# Side-chain edits at a nanobody interface with the toxin RelE

The starting design is a nanobody that sits across the β-strands and adjoining loops of its target, the addiction module toxin RelE from Alphaproteobacteria.

Starting nanobody: QVQLVESGGGLVQAGGSLRLSCAASGRTVSDNAMGWFRQAPGKEREFVAVVSGSSIIIDYAHSVKGRFTISRDNAKNTVYLQMNSLKPEDTAVYYCAVYDDDDDGDTIIYWGQGTQVTVSS

Target: MPEVVFGPAARVEIAEAAAWYEARRAGLGEAFVAEIDHIVGRMKSNSRQFPVLHRGIRRALLRHFPYGLFFLIHPDVIHVLACFHSSRDPRGWRERG

Backbone model:
Amino acid sequence: MPEVVFGPAARVEIAEAAAWYEARRAGLGEAFVAEIDHIVGRMKSNSRQFPVLHRGIRRALLRHFPYGLFFLIHPDVIHVLACFHSSRDPRGWRERG
Amino acid sequence: QVQLVESGGGLVQAGGSLRLSCAASGRTVSDNAMGWFRQAPGKEREFVAVVSGSSIIIDYAHSVKGRFTISRDNAKNTVYLQMNSLKPEDTAVYYCAVYDDDDDGDTIIYWGQGTQVTVSS
């Protein structure tokens, strides 16, 4: 199973989101991180279950939080690049080449 | 399919700067994520930086964050890596990468031939 690595930007974004949720209600930040951990397990099992957003970049949506994880598949590593709130999600803006 | 040609490598003293370029040809890659990897002698090829087609998603390896800047010019079909505050441990062959998907949804990575960067103390 491939290793899942979080880049610096993704780590900061996850930490900030978790802290924001924990400030709203005790335990909510832990629930956010638990969903991230669950997605990591799914990535290790079958990263292709997550749809391609932009050529090469895939998106895994959290079930109970309006966030997505954005990642690339490298030969031996799954690299999580970003964790964006849906308001920052490029899904709503289509790029044209 | 797509051909990638890196340039800008060379010999530089520690603390110096270099700018790498990677021009893509054969087709437009403005919708594709592009990135840089590097491989030092005796080590595995490692991720350095990546930028999405729109430049909304950008990430760096921890070892280069704050010193390296990835950018792209879609009009020139080109990705760049500005490398500042270079250290001897940055010595490597730097490879350009373009991410794509085949018809089955599997990730394909197109690689350049690489450009040597040597940082002397």
């Amino acid at each position: 199973m491939p290793e899942v690595v979080f880049g610096p930007a993704a780590r900061v974004e996850i930490a900030e989101a978790a802290a924001w949720y924990e400030a709203r209600r005790a335990g909510l930040g832990e629930a956010f991180v638990a969903e991230i951990d669950h997605i990591v397990g799914r990535m290790k099992s079958n990263s292709r279950q997550f749809p391609v957003l932009h050529r090469g970049i895939r998106r895994a949506l959290l079930r109970h939080f309006p966030y997505g994880l954005f990642f690339l598949i490298h030969p031996d590593v799954i690299h999580v690049l970003a964790c964006f709130h849906s308001s920052r999600d490029p899904r709503g803006w289509r790029e044209r080449g | 399919q797509v051909q990638l040609v890196e340039s800008g490598g060379g010999l530089v003293q520690a603390g110096g700067s270099l700018r790498l370029s990677c021009a893509a040809s054969g087709r437009t890659v403005s919708d594709n994520a592009m990135g840089w990897f590097r491989q030092a002698p005796g080590k595995e090829r490692e991720f350095v930086a990546v930028v999405s087609g729109s430049s909304i998603i950008i990430d760096y390896a921890h070892s280069v964050k704050g010193r390296f800047t990835i950018s792209r010019d879609n009009a020139k079909n080109t990705v760049y890596l500005q490398m500042n505050s270079l250290k001897p441990e940055d010595t490597a062959v730097y490879y350009c990468a373009v991410y794509d998907d085949d018809d089955d949804g599997d990730t394909i990575i197109y690689w350049g031939q690489g450009t040597q960067v040597t940082v002397s103390s």

Numbering is sequential along each chain and follows no antibody scheme. Binder A33 in CDR1, with V50 and I57 in CDR2, covers a hydrophobic patch formed by target I57, F70, L72 and L81. Binder F37, F47, D59 and Y99 gather around target H74 and H79, while the acidic CDR3 reaches target R48 and R58. All structures and effects described here come from computation, with no experimental measurement.

## 1. Y99L+D100S

Y99L+D100S underperforms the parent sequence in silico by a wide margin. Binder Y99 had rested against target L72 and hydrogen-bonded to target H74, whereas D100 only grazed the target. Leucine cannot make that side-chain bond, a possible cause, but the mutant has no reliable pose to inspect.

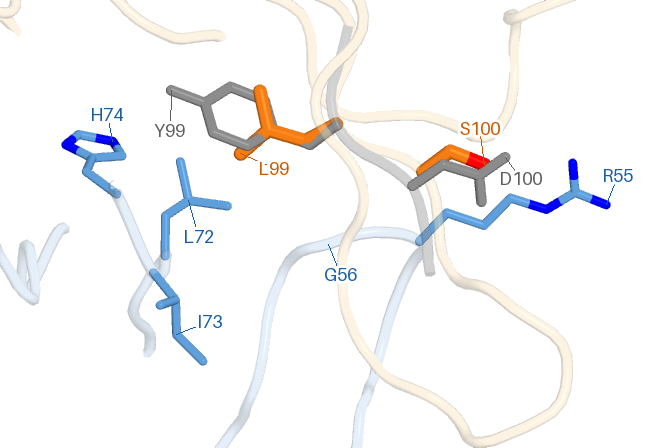
Y99L+D100S overlaid on the parent pose, with old side chains gray, new ones orange, and target R55, L72 and H74 blue. These views use one predicted model apiece and draw its polar contacts as dashes; a bond that most other predictions lack is treated as absent in the text.

## 2. S30T+A33E+D59F

S30T+A33E+D59F is predicted to impair binding severely, and its placement is uncertain. Binder S30 had no stable contact. Glutamate at binder position 33 would bring charge against hydrophobic target I57, and phenylalanine at 59 would forfeit a hydrogen bond to target H79. Either could contribute.

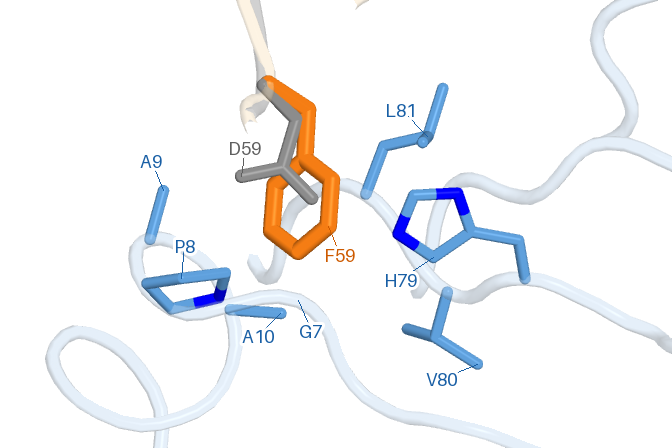
D59F overlaid on the parent pose, near target G7, H79 and L81.

## 3. D31R+V50F

The D31R+V50F mutant greatly underperforms in silico, with no dependable binding geometry. Binder V50 had nestled against target L72 and L81, where an aromatic ring may be too bulky. The new arginine might also be repelled by nearby target R55.

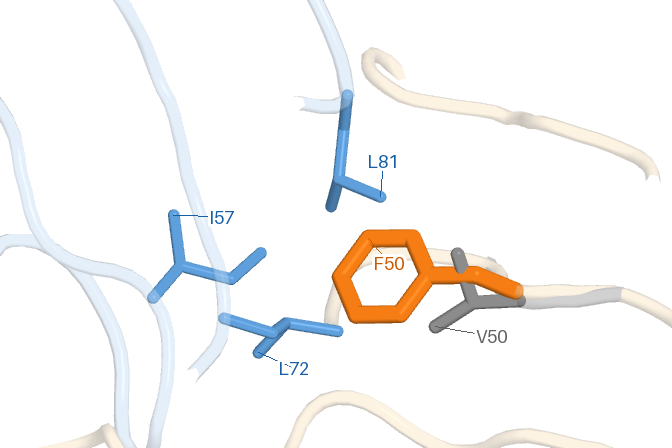
V50F overlaid on the parent pose, beside target I57, L72 and L81.

## 4. D59T+D100R

With D59T+D100R, predicted binding is strongly impaired and the new contacts cannot be assigned. Threonine may not reproduce the hydrogen bond from binder D59 to target H79, while arginine at binder position 100 would put positive charge near target R55.

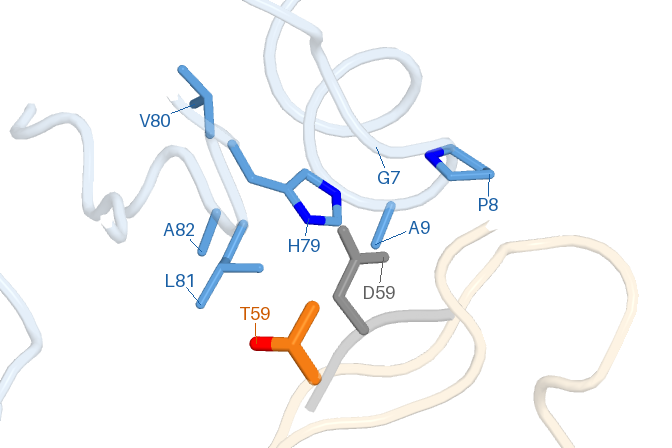
D59T with target G7, H79 and L81.

## 5. D59M+D101K

D59M+D101K underperforms the parent sequence in silico and yields no trustworthy pose. Binder D101 had formed a salt bridge with target R58 and a hydrogen bond to the target G56 backbone. Charge reversal plausibly disrupts this arrangement, although methionine also removes the carboxylate that engaged target H79.

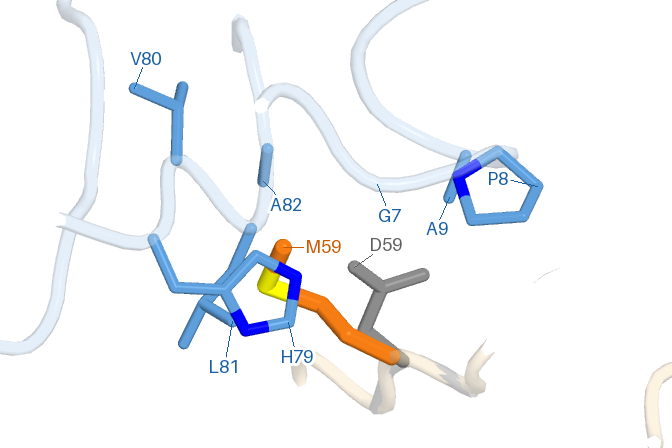
D59M overlaid on the parent pose, alongside target G7, H79 and L81.

## 6. N32D+S54D+I109V

N32D+S54D+I109V leaves predicted binding essentially unchanged. Binder D32 adds a salt bridge to the existing contact with target R55, D54 gains a hydrogen bond to target H54, and V109 loses only marginal contacts. The added polar interactions bring no evident net benefit, and the parent sequence is kept.

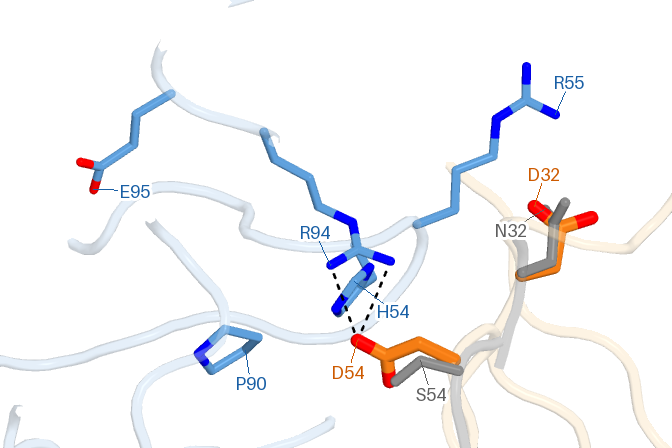
S54D and N32D with target H54, R55 and P90.

## 7. S54D+G105D

S54D+G105D outperforms the parent sequence in silico, and both edits are carried forward. Binder D105 keeps glycine's backbone hydrogen bond to target R58 and adds a salt bridge to it. Binder D54 merely brushes target H54 and P90, while binder I56 gains contact with target F84. The new charge pair is a plausible explanation, though it is not tested alone.

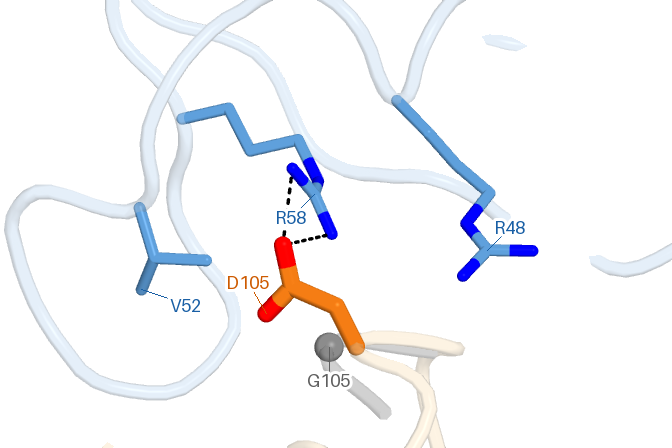
G105D with target R48, V52 and R58.

## 8. S30A+I57M+D106S

S30A+I57M+D106S performs on a par with the parent sequence in silico and is not retained. Binder M57 still covers target I57, F70 and L81, exchanging target F84 and P90 for A82. Binder S106 gives up the salt bridge to target R48, and position 30 remains uninvolved. That bridge may be dispensable, or other shifts may offset its loss.

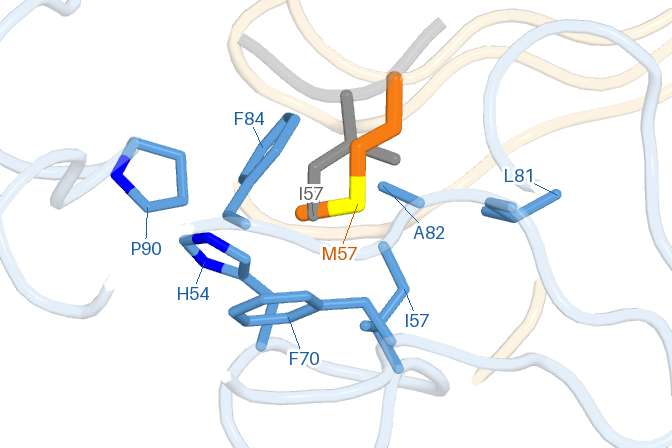
I57M among target I57, F70, L81, A82 and F84.

## 9. V50A+G53E+D100A

V50A+G53E+D100A is predicted to impair binding. Binder A50 scarcely reaches target L72 and L81, and binder A100 loses a faint contact with target R55. Binder E53 gains a hydrogen bond to target H54, but the backbone bond between binder D31 and target R55 disappears. Looser hydrophobic packing may outweigh the polar gain.

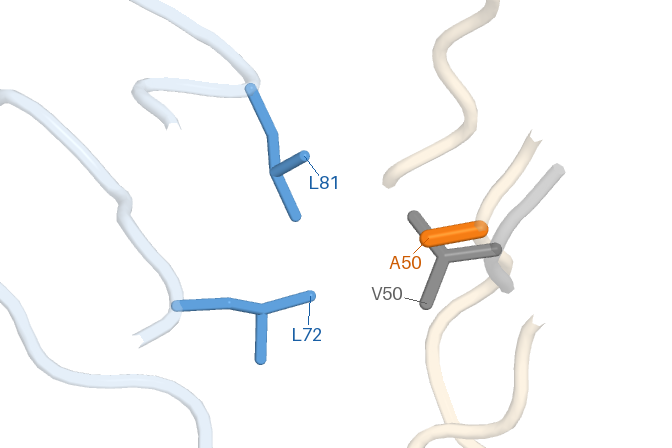
V50A facing target L72 and L81.

## 10. D31S+N32D+A33V

The D31S+N32D+A33V mutant underperforms in silico. Binder S31 bonds to target H54, D32 forms a salt bridge with target R55, and V33 extends to target L72. However, binder positions 31 and 33 lose their backbone pairing with target R55, and D105 loses its salt bridge to target R58. The lost interactions may matter more than their replacements.

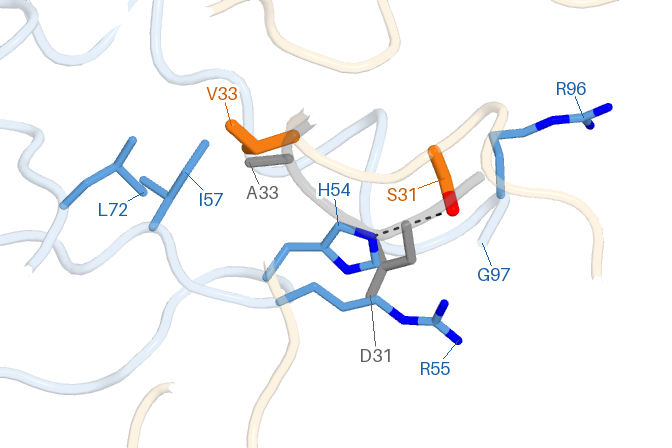
A33V and D31S with target H54, R55, I57 and L72.

## 11. G53R+I109V

For G53R+I109V, the prediction is impaired binding. Where glycine made no stable contact, binder R53 leans on target H54 but approaches the like charge of target R94. Binder I56 also loses target F84, while position 109 stays peripheral. Mutants with either charge at 53 fare worse, so added bulk or lost glycine flexibility may be the shared problem.

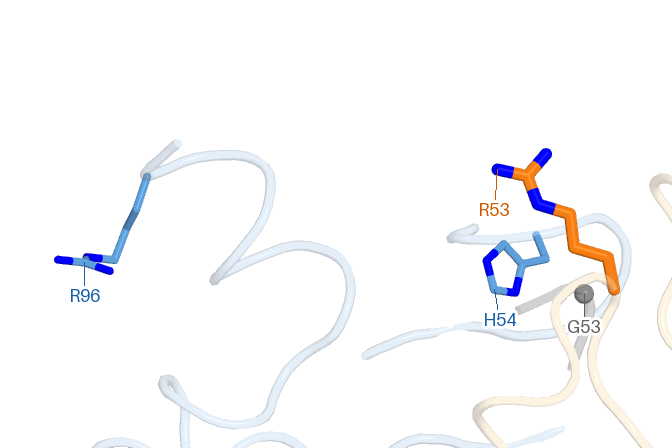
G53R with target H54 and R96.

## 12. D104W+D106Y

D104W+D106Y roughly matches the parent sequence in silico and is set aside. Binder position 104 goes from a glancing contact to a backbone hydrogen bond with target R48. Binder Y106 replaces the salt bridge to that arginine with packing and a hydrogen bond, suggesting that neutral partners can serve here.

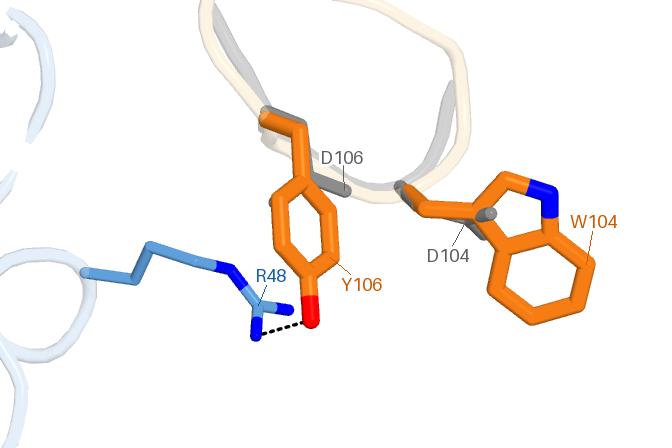
D106Y and D104W around target R48.

## 13. D101E+D106N

D101E+D106N is predicted to improve binding, and this mutant becomes the parent sequence. The longer binder E101 keeps its charge, its contact with target V52 and its bond to the target G56 backbone, and now also reaches target R55. Binder N106 trades the salt bridge with target R48 for a hydrogen bond and close contact. Binder T107 additionally meets target I73. Either edit could underlie the gain.

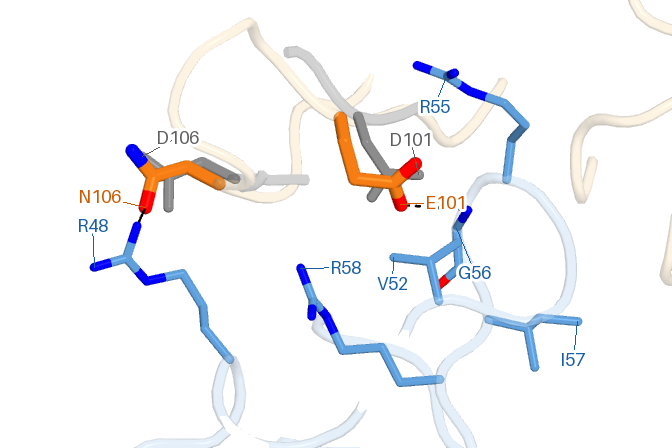
D101E+D106N with target R48, V52, R55 and G56.

## 14. T28N+I57L+D104N

T28N+I57L+D104N outperforms the parent sequence in silico, and all three edits are kept. Binder L57 stays against target I57, F70 and F84 but leaves target L81. Binder N104 preserves the backbone hydrogen bond to target R48, N106 loses its own bond there, and position 28 still makes no stable contact. These contacts do not explain the improvement.

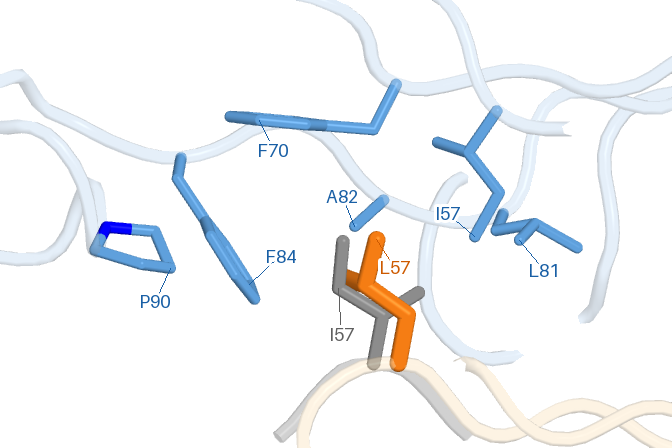
I57L among target I57, F70, L81 and F84.

## 15. D59G+Y99L

D59G+Y99L is predicted to impair binding. Binder G59 abandons target G7 and H79, while binder L99 keeps target L72 and gains G56 but no longer engages H74. Losing the hydrogen bonds to both target histidines is a likely cause, although the two effects cannot be separated.

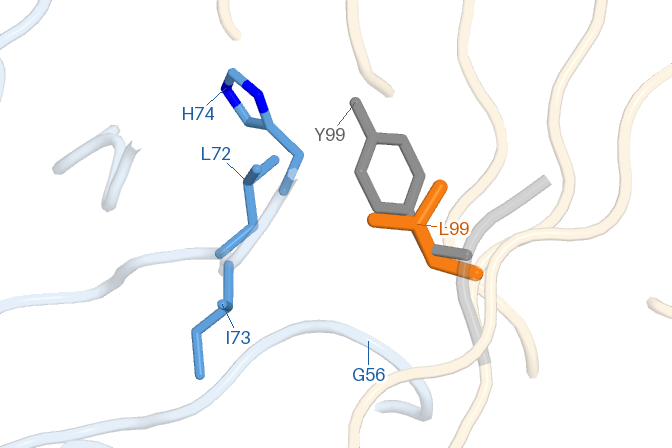
Y99L with target G56, L72 and H74.

## 16. V50N+S52Q

V50N+S52Q underperforms heavily in silico, leaving no credible pose. Asparagine would put a polar amide where binder V50 met target L72 and L81. Glutamine would add bulk where binder S52 only skimmed target I57. Both seem poorly matched to this nonpolar surface.

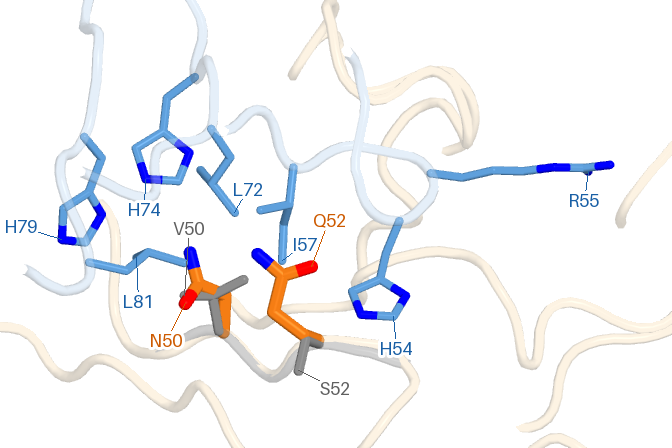
V50N+S52Q overlaid on the parent pose, near target I57, L72 and L81.

## The final design

The best design is mutant 14, which carries T28N+S54D+I57L+D101E+D104N+G105D+D106N. It far outperforms the starting design in silico, and its interface is predicted with moderate confidence.

Final sequence: QVQLVESGGGLVQAGGSLRLSCAASGRNVSDNAMGWFRQAPGKEREFVAVVSGDSILIDYAHSVKGRFTISRDNAKNTVYLQMNSLKPEDTAVYYCAVYDEDDNDNTIIYWGQGTQVTVSS

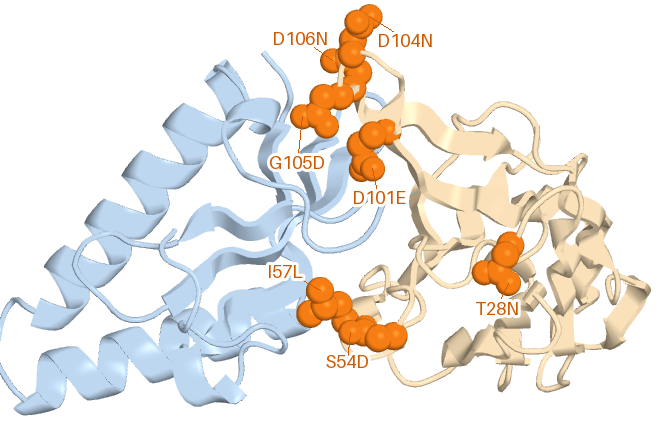
The final complex, with the target pale blue, the binder pale orange, and side chains that differ from the start as orange spheres.

## What RelE wants from a binder

Every mutant combines edits, so preferences at single positions are inferred. The predictions favor a closely fitted hydrophobic center: valine at binder position 50 against target L72 and L81, and leucine or a similar nonpolar residue at 57 against target I57, F70 and F84. Beside it, they favor binder Y99 and D59 as hydrogen-bond partners for target H74 and H79, flanked by the unedited framework residues F37 and F47. Binder D31 and the small A33 pair with the backbone of target R55.

In CDR3, the predictions favor acidic side chains at 101 and 105, facing target R55 and R58. Target R48 accepts neutral hydrogen-bonding partners at binder positions 104 and 106, and extra salt bridges do not automatically help.

The predictions argue against shrinking, enlarging or adding polarity to binder V50, replacing D59 or Y99, enlarging A33 or G53, and bringing positive charge near the target's arginines. Binder D100, which forms a salt bridge with target R55 in the final model, also appears worth keeping.